Mutating a nanobody against a DUF7674 domain protein

The target was a DUF7674 domain-containing protein from Pseudomonadota, possibly one domain of a longer chain.

Target sequence: METSCREFIDVLIQHSSRMRAVYHETVDYWSPDAPPATTLFAELGDKIAEDSGAEKNGINSEVFRLIEAAMTSGNDKLVTAVATGLIEAIAARISEDEQMRQRILPRLGEQSRKHLDAWLAG

The site was mostly helical. It included the aromatic pair Y29 and W30, a loop carrying D33 and P36, and a helix bearing the acidic E43 and D46, with A92 and R93 nearby. The binder was a nanobody of 117 residues.

Starting sequence: EVQLVESGGGLVQPGGSLRLSCAASGGLSGTKYIGWFRQAPGKEREFVAAIRLSYGNTAYADSVKGRFTISADNSKNTAYLQMNSLKPEDTAVYYCAKYDEDGTKDWGQGTLVTVSS

A model of the two together, with the target as the first chain:
């Protein structure tokens, strides 16, 4: 996994026990092979959508801040992994659930929302 | 024991296309991912593509992005790998793998793809 993506994951799981649990579950699930990077990011996004959509205070707001920081980082590989893995997993979940969409959209930063809206339109 | 059967391999010229199928005889109930891996003679097995069955999220190795497309048809218990713009470097035995929600993995026996003039 690319260095910037690994560093992002390390910071994310340090700030969220829910993200740490998903990370370890995904690594164990794919063992002895490494999880594909996009798949790992998609698992993280799926959990964010599931927990945030089902309850108002599910996922820590720091997680959303870190996602937007990654999207504005200027690091092409990190932005791609977050956008195509994590954010698109969220988009897929909310495309089927309007209440979840309404709970999650206000929590996304500007660049994250822009990518999500573009994916949903297309 | 769930059986995975790959099909669709064969000999094809560079630039050609093949469509691989992976049929799951026990069905896809409880399956989280279907993956494709390949192994060329004398090389380690490498990841090719994976699809998450719940909502179709896909992942690809850099070497195949833009050329290969993974898909699944849950009603037919089958996953597919569409391989376009094939290169001699794509020559390998291709294996599908089924990853269940509980972490169980099952592998097919493989199908040979040869890309040569």
């Amino acid at each position: 996994m690319e260095t910037s993506c690994r560093e992002f994951i390390d910071v994310l799981i340090q700030h969220s026990s829910r993200m740490r649990a998903v990370y370890h579950e995904t690594v164990d699930y794919w063992s002895p092979d490494a999880p594909p990077a996009t798949t790992l990011f998609a698992e993280l996004g799926d959990k964010i959508a599931e927990d945030s959509g089902a309850e108002k205070n599910g996922i820590n707001s720091e997680v959303f801040r870190l996602i937007e920081a990654a999207m504005t980082s200027g690091n092409d590989k990190l932005v791609t992994a977050v956008a195509t893995g994590l954010i698109e997993a969220i988009a897929a979940r909310i495309s089927e659930d309007e209440q979840m969409r309404q709970r999650i959209l206000p929590r996304l930063g500007e660049q994250s929302r822009k990518h999500l809206d573009a994916w949903l339109a297309g | 024991e769930v059986q995975l059967v790959e099909s669709g391999g064969g000999l094809v010229q560079p630039g050609g296309s093949l469509r691989l199928s992976c049929a799951a005889s026990g069905g896809l109930s409880g399956t989280k991912y279907i993956g494709w891996f390949r192994q060329a003679p004398g090389k380690e097995r490498e990841f090719v593509a994976a699809i998450r069955l719940s909502y179709g999220n896909t992942a690809y190795a850099d070497s195949v992005k833009g050329r290969f497309t993974i898909s699944a048809d849950n009603s037919k218990n089958t996953a597919y790998l569409q391989m376009n713009s094939l290169k001699p470097e794509d020559t390998a035995v291709y294996y599908c793998a089924k990853y269940d929600e509980d972490g169980t993995k099952d592998w097919g026996q493989g199908t040979l793809v040869t890309v040569s003039s």

All structures and outcomes here were computed, with binding judged from predicted interfaces rather than measured. Numbering runs sequentially along each chain and follows no antibody scheme. A position always refers to the binder, and a label such as Y29 refers to the target unless marked otherwise. Each round was compared with the template, the best design up to that point.

Round 1 changed Y to H at position 99 in CDR3, where tyrosine lay against Y29 and W30 and made a backbone hydrogen bond to Y29. The predicted effect was negative, and the template was kept. The variant could not be placed reliably, perhaps because the smaller, more polar histidine ring suited the aromatic pair poorly.

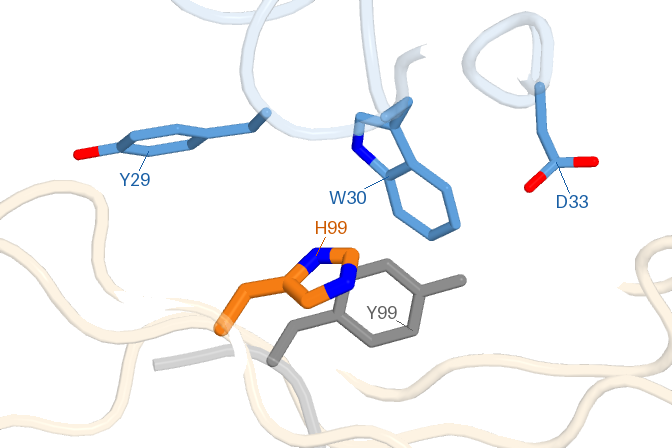
Y to H at position 99 is shown near target Y29, W30 and D33, with the old side chain gray, the new one orange and target residues blue. Here and below, any dashes link polar atoms that lie close in one sampled model; the discussion ignores those that don't recur across predictions.

Round 2 changed Y to F at position 99 and D to T at position 100, whose backbone also bonded to Y29. The pair was predicted to boost binding and became the template. Both residues kept their predecessors' contacts. Shedding a hydroxyl beside aromatic rings or a negative charge near an acidic surface may have helped, but the two could not be separated.

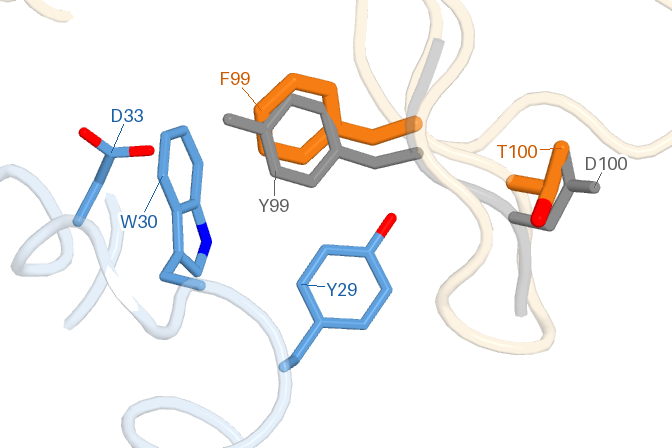
Y to F at position 99 and D to T at position 100 appear with target Y29, W30 and D33.

Round 3 changed A to T at position 59 in CDR2, where alanine rested on P36. This was predicted to destabilize the complex and was dropped. Threonine still touched P36, but binder K32 lost its packing on Y29, suggesting that the branched side chain nudged the fit.

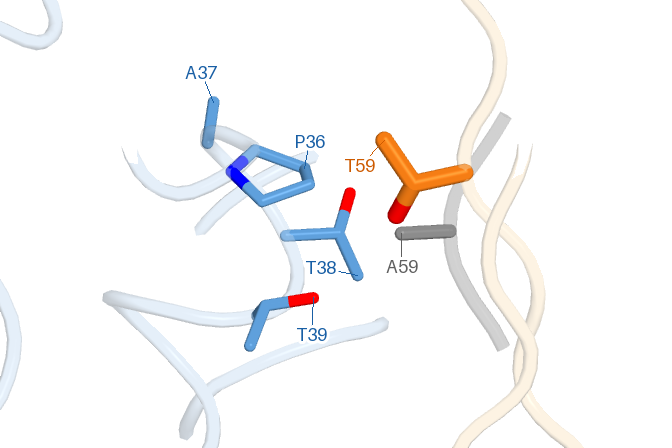
A to T at position 59 is drawn beside target P36, A37, T38 and T39.

Round 4 changed F to H at position 99, replacing the ring that lay on Y29 and W30. The predicted effect was strongly negative, leaving the template unchanged. Again no dependable binding arrangement emerged, which suggested that this spot needed a hydrophobic ring.

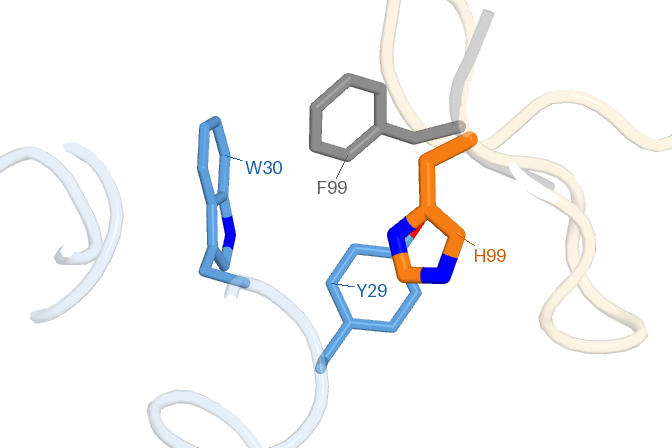
F to H at position 99, laid onto the earlier design's pose, appears with target Y29 and W30.

Round 5 combined K to Y at position 32 in CDR1 with F to I at position 99. The lysine had touched Y29 and formed a salt bridge with E43, while the phenylalanine met Y29 and W30. Together they were predicted to diminish binding greatly and were discarded. The placement became uncertain, and losing either the charge or the ring at 99 could have been responsible.

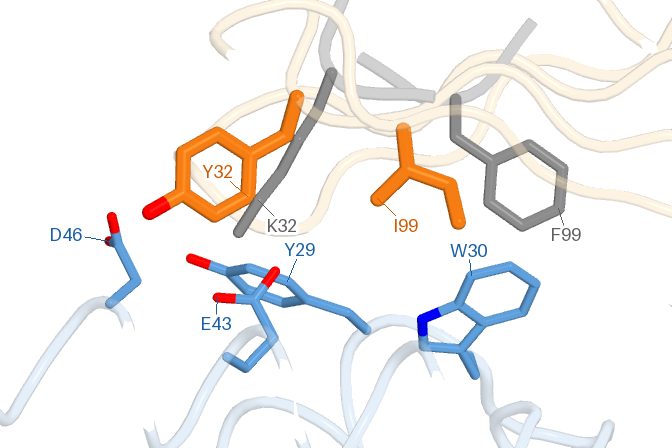
K to Y at position 32 and F to I at position 99 are shown with target Y29, W30, E43 and D46.

Round 6 changed N to Y at position 57 in CDR2, where asparagine hydrogen bonded to the backbone of T84. The mutation was predicted to stabilize the complex and was carried forward. Tyrosine packed against A42, D46 and A89 and hydrogen bonded to D46. Its ring probably covered the surface left open by the small alanines while presenting a hydroxyl to the acid, outweighing binder Y55's lost contact with A92.

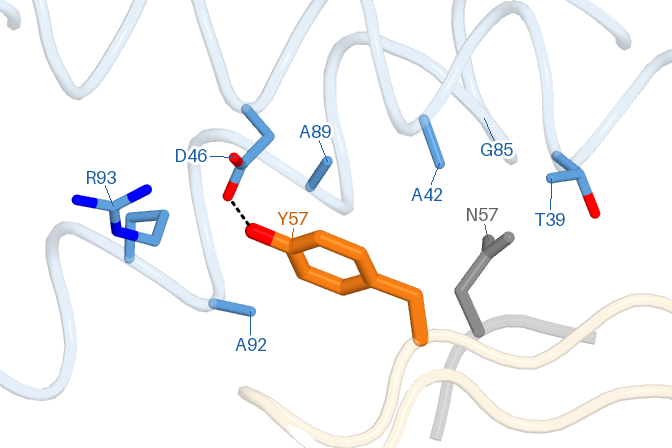
N to Y at position 57 is shown among target residues including A42, D46 and A89.

Round 7 paired Y to F at position 33 in CDR1 with Y to I at position 55 in CDR2. The first tyrosine had contacted Y29, W30 and T39 and hydrogen bonded to E43. The second had touched R93 and E96 and hydrogen bonded to R93. The predicted effect was sharply negative, so the template stayed. With no trustworthy model of the complex, neither mutation could be singled out.

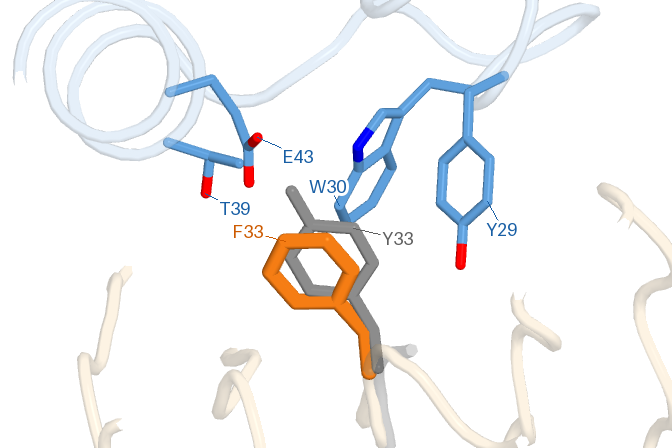
Y to F at position 33 appears with target Y29, W30, T39 and E43.

Round 8 changed R to S at position 52 in CDR2, where arginine packed on E43 and formed salt bridges with E43 and D46. This was predicted to diminish binding severely and was rejected. The binder's orientation became uncertain, presumably because short, neutral serine could neither span the two acids nor balance their charge.

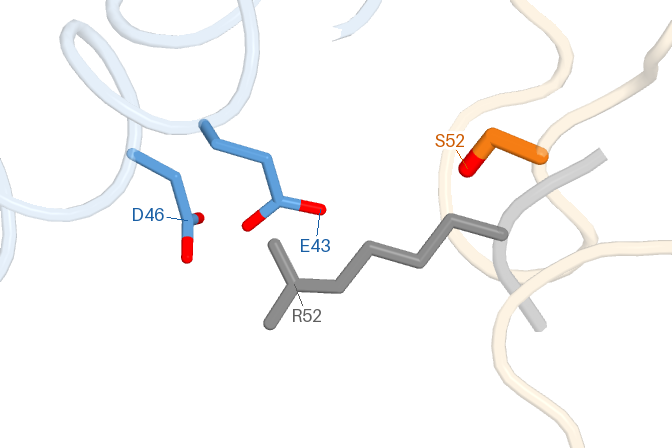
R to S at position 52 is drawn with target E43 and D46.

Round 9 combined R to N at position 52 with Y to G at position 57, replacing the partner of E43 and D46 and the ring on A42, D46 and A89. The pair was predicted to destabilize the complex greatly and was set aside. Neither new residue held a consistent contact, and binder Y55 left R93. New framework contacts with W30 and D33 apparently could not compensate.

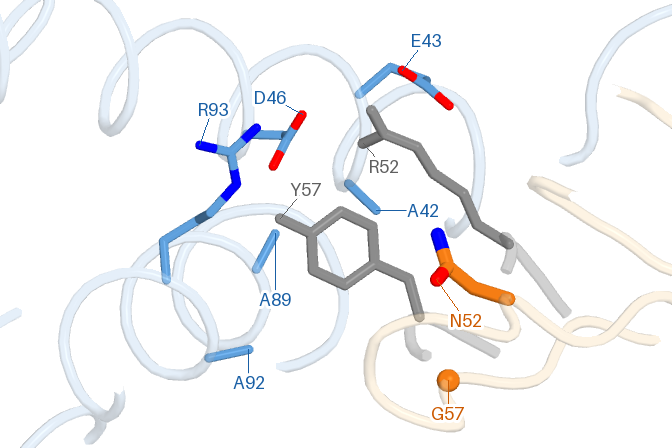
R to N at position 52 and Y to G at position 57 appear near target A42, E43, D46 and A89.

Round 10 changed Y to F at position 55, which touched R93 and E96 and hydrogen bonded to R93. The predicted effect was positive, and the variant became the template. Phenylalanine kept the packing without the hydrogen bond, and binder A50 gained contact with W30. The ring's fit against these long side chains seemed to matter more than the hydroxyl.

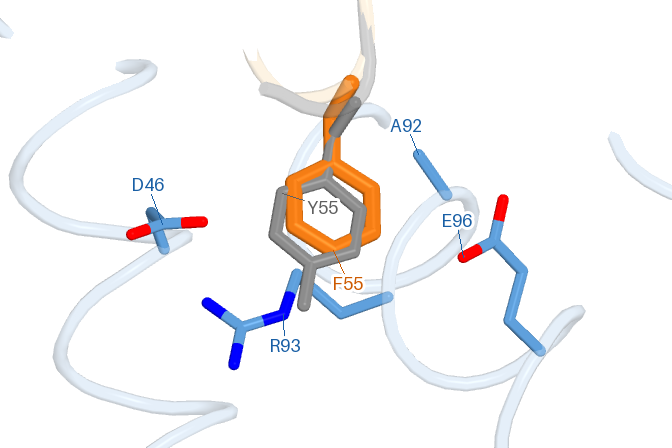
Y to F at position 55 is shown with target D46, A92, R93 and E96.

Round 11 changed K to R at position 32, which met Y29 and E43, and F to L at position 99, which met Y29 and W30. These mutations were predicted to diminish binding and were not kept. The binder shifted, with arginine bridging E25 and E43 and bonding to T26, and leucine touching E25 and Y29 but not W30. Binder Y57 lost D46 and binder F47 lost P36, so the new contacts probably cost more than they supplied.

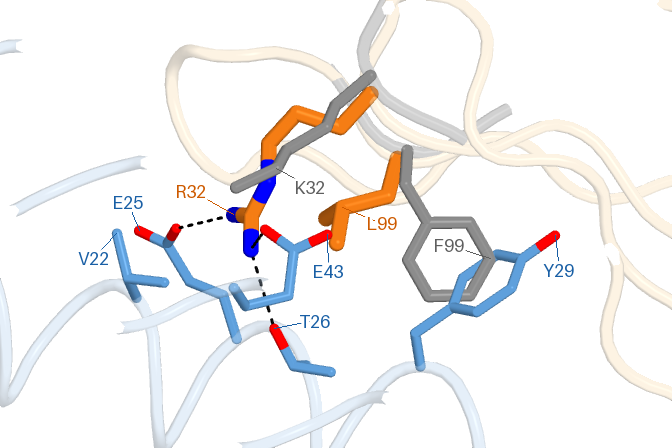
K to R at position 32 and F to L at position 99, with the old binder laid onto the new pose, appear near target E25, T26, Y29 and E43.

Round 12 changed Y to E at position 57, where tyrosine touched A42 and A89 and bonded to D46. The predicted effect was strongly negative, and tyrosine stayed. Glutamate retained only A42. It lacked the broad ring, and its charge was probably unwelcome near D46.

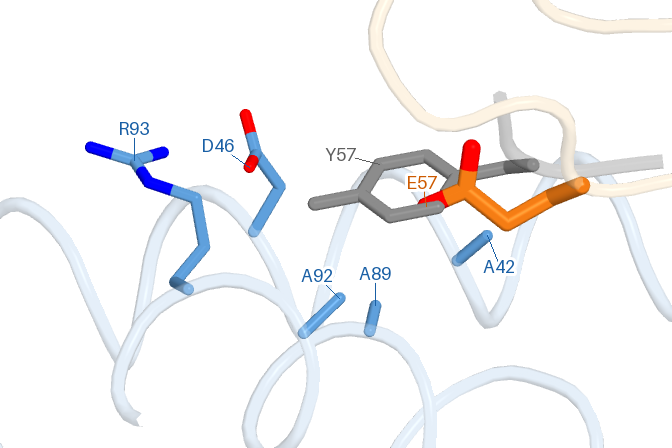
Y to E at position 57 is drawn near target A42, D46 and A89.

Round 13 changed Y to M at position 57 and F to L at position 99, replacing the rings beside D46 and beside Y29 and W30. The combination was predicted to destabilize the complex substantially and was discarded. Leucine still met Y29 and W30, whereas methionine touched E88 in place of tyrosine's partners. That made position 57 the likelier cause, though it was not isolated.

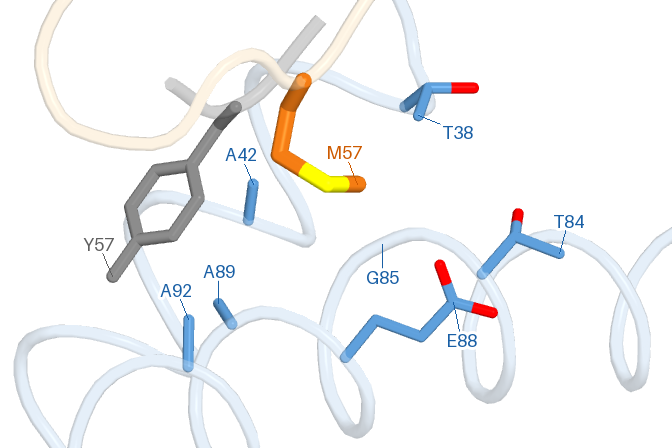
Y to M at position 57 is shown among target residues including A42, E88 and A89.

Round 14 changed Y to S at position 57, again replacing the residue on A42, D46 and A89. A large negative effect was predicted, and the template stood. Serine only grazed T38 and A42, and the salt bridges from binder K32 to E43 and binder R52 to D46 disappeared. A hydroxyl without the ring's reach seemed insufficient to hold this region together.

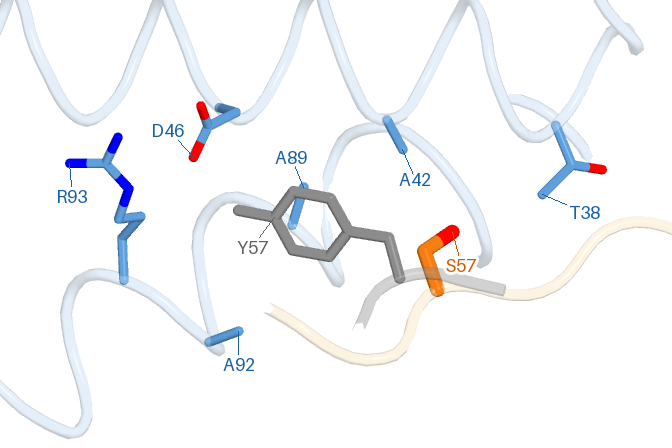
Y to S at position 57 appears near target T38, A42, D46 and A89.

Round 15 changed E to K at position 101 in CDR3, whose backbone hydrogen bonded to Y29. The mutation was predicted to boost binding and joined the template. The contacts did not explain this: lysine only brushed Y29, binder K105 lost its packing on W30, and binder R52 came close to the like-charged R93. A better overall charge match with the acidic site was one possibility.

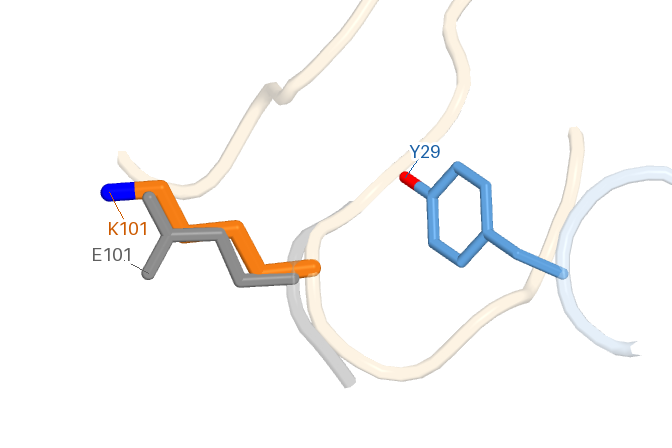
E to K at position 101 is drawn beside target Y29.

Round 16 combined Y to F at position 33, which met Y29, W30, T39 and E43, with Y to L at position 57, which met A42, D46 and A89. The predicted effect was heavily negative, and neither was adopted. Phenylalanine preserved the packing but not the bond to E43, while leucine made only glancing contacts. Losing both hydrogen bonds to the acids, along with the ring at 57, plausibly explained the result.

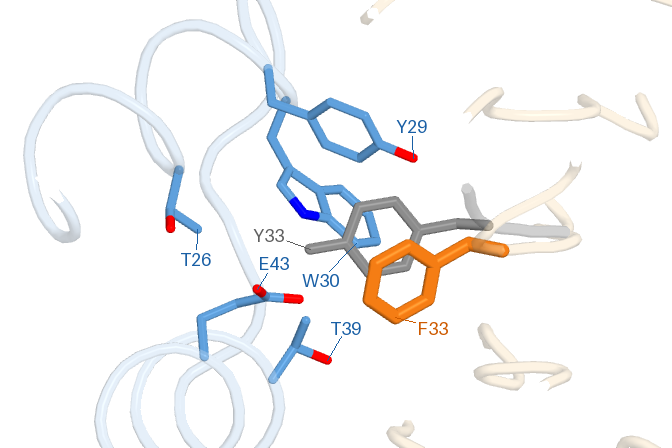
Y to F at position 33 is shown with target T26, Y29, W30, T39 and E43.

Round 17 changed F to L at position 55, on R93 and E96, and F to Y at position 99, on Y29 and W30. The pair was predicted to diminish binding greatly and was dropped. Leucine moved onto D46, tyrosine kept the packing but lacked the backbone bond to Y29, and the salt bridges from binder K32 to E43 and binder R52 to D46 broke. Since tyrosine had served at 99 initially, position 55 was the stronger suspect.

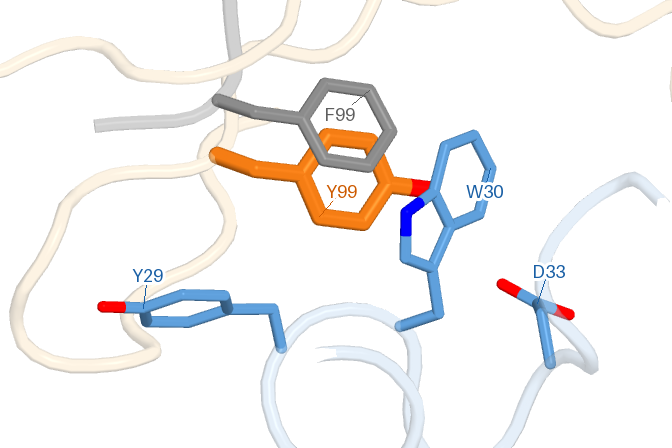
F to Y at position 99 appears with target Y29, W30 and D33.

Round 18 paired Y to D at position 33, which contacted Y29, W30, T39 and E43, with G to Q at position 103 in CDR3, which lightly touched Y29. This was predicted to destabilize the complex severely, and the template was retained. No reliable arrangement was found. Aspartate probably lost the packing and repelled E43, although the bulk added at 103 may also have contributed.

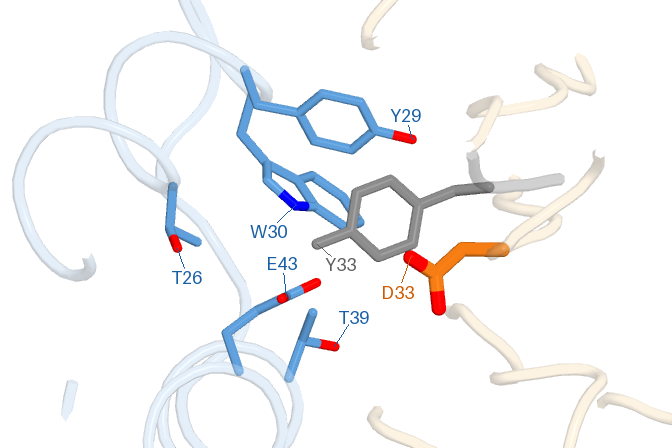
Y to D at position 33 is drawn with target T26, Y29, W30, T39 and E43.

Round 19 changed S to A at position 54 in CDR2, which had no persistent contact, and D to S at position 102 in CDR3, which skimmed Y29. The predicted effect was positive, and both were kept. Alanine made no lasting contact either, but serine packed on D28 and Y29, and binder G103 formed a hydrogen bond with D28, backbone to backbone. Binder R52 also moved away from R93, while binder K105 lost a bond to S31. Removing an acid may have let CDR3 approach D28, though neither mutation was tested alone.

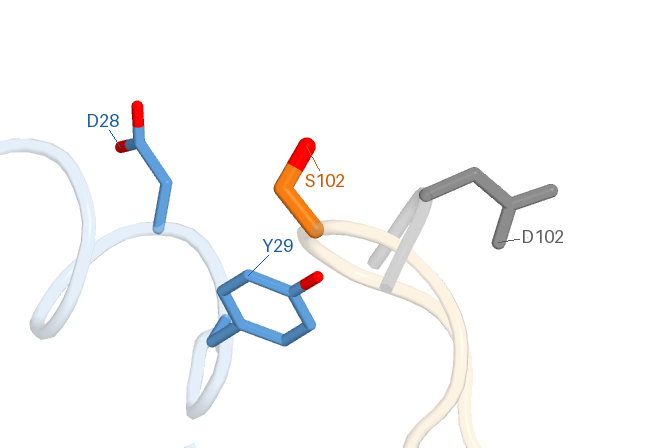
D to S at position 102, with the old binder laid onto the new pose, appears beside target D28 and Y29.

The round 19 design was the best overall, carrying the mutations from rounds 2, 6, 10, 15 and 19. It was predicted to bind far better than the starting nanobody, and its interface was modelled with confidence.

Final sequence: EVQLVESGGGLVQPGGSLRLSCAASGGLSGTKYIGWFRQAPGKEREFVAAIRLAFGYTAYADSVKGRFTISADNSKNTAYLQMNSLKPEDTAVYYCAKFTKSGTKDWGQGTLVTVSS

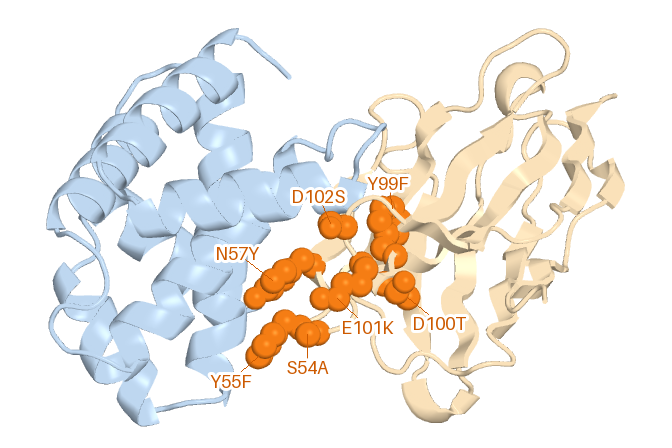
The whole final complex is shown with the target pale blue, the binder pale orange and side chains that differ from the start as orange spheres.

For this target, the predictions favored aromatic packing alongside positive charges aimed at the acids. Y29 and W30 were best met by F at position 99 and Y at position 33, supported by framework F at position 47 and A at position 50. E43 and D46 called for R at position 52, with K at position 32 adding a salt bridge to E43. Position 57 favored tyrosine, which both covered A42 and A89 and bonded to D46, and position 55 favored phenylalanine against R93. Small residues suited position 59 beside P36 and positions 102 and 103 beside D28, while K at position 105 paired with D33.

The predictions argued against histidine at 99, short neutral residues at 52, threonine at 59 and every tested replacement for tyrosine at 57. Replacing tyrosine at 33, or putting aliphatic residues at 55 or 99, also fared poorly, though only paired mutations tested this. Designs that shed the acids at positions 100 to 102 were favored, suggesting that negative charge is best kept away from this site.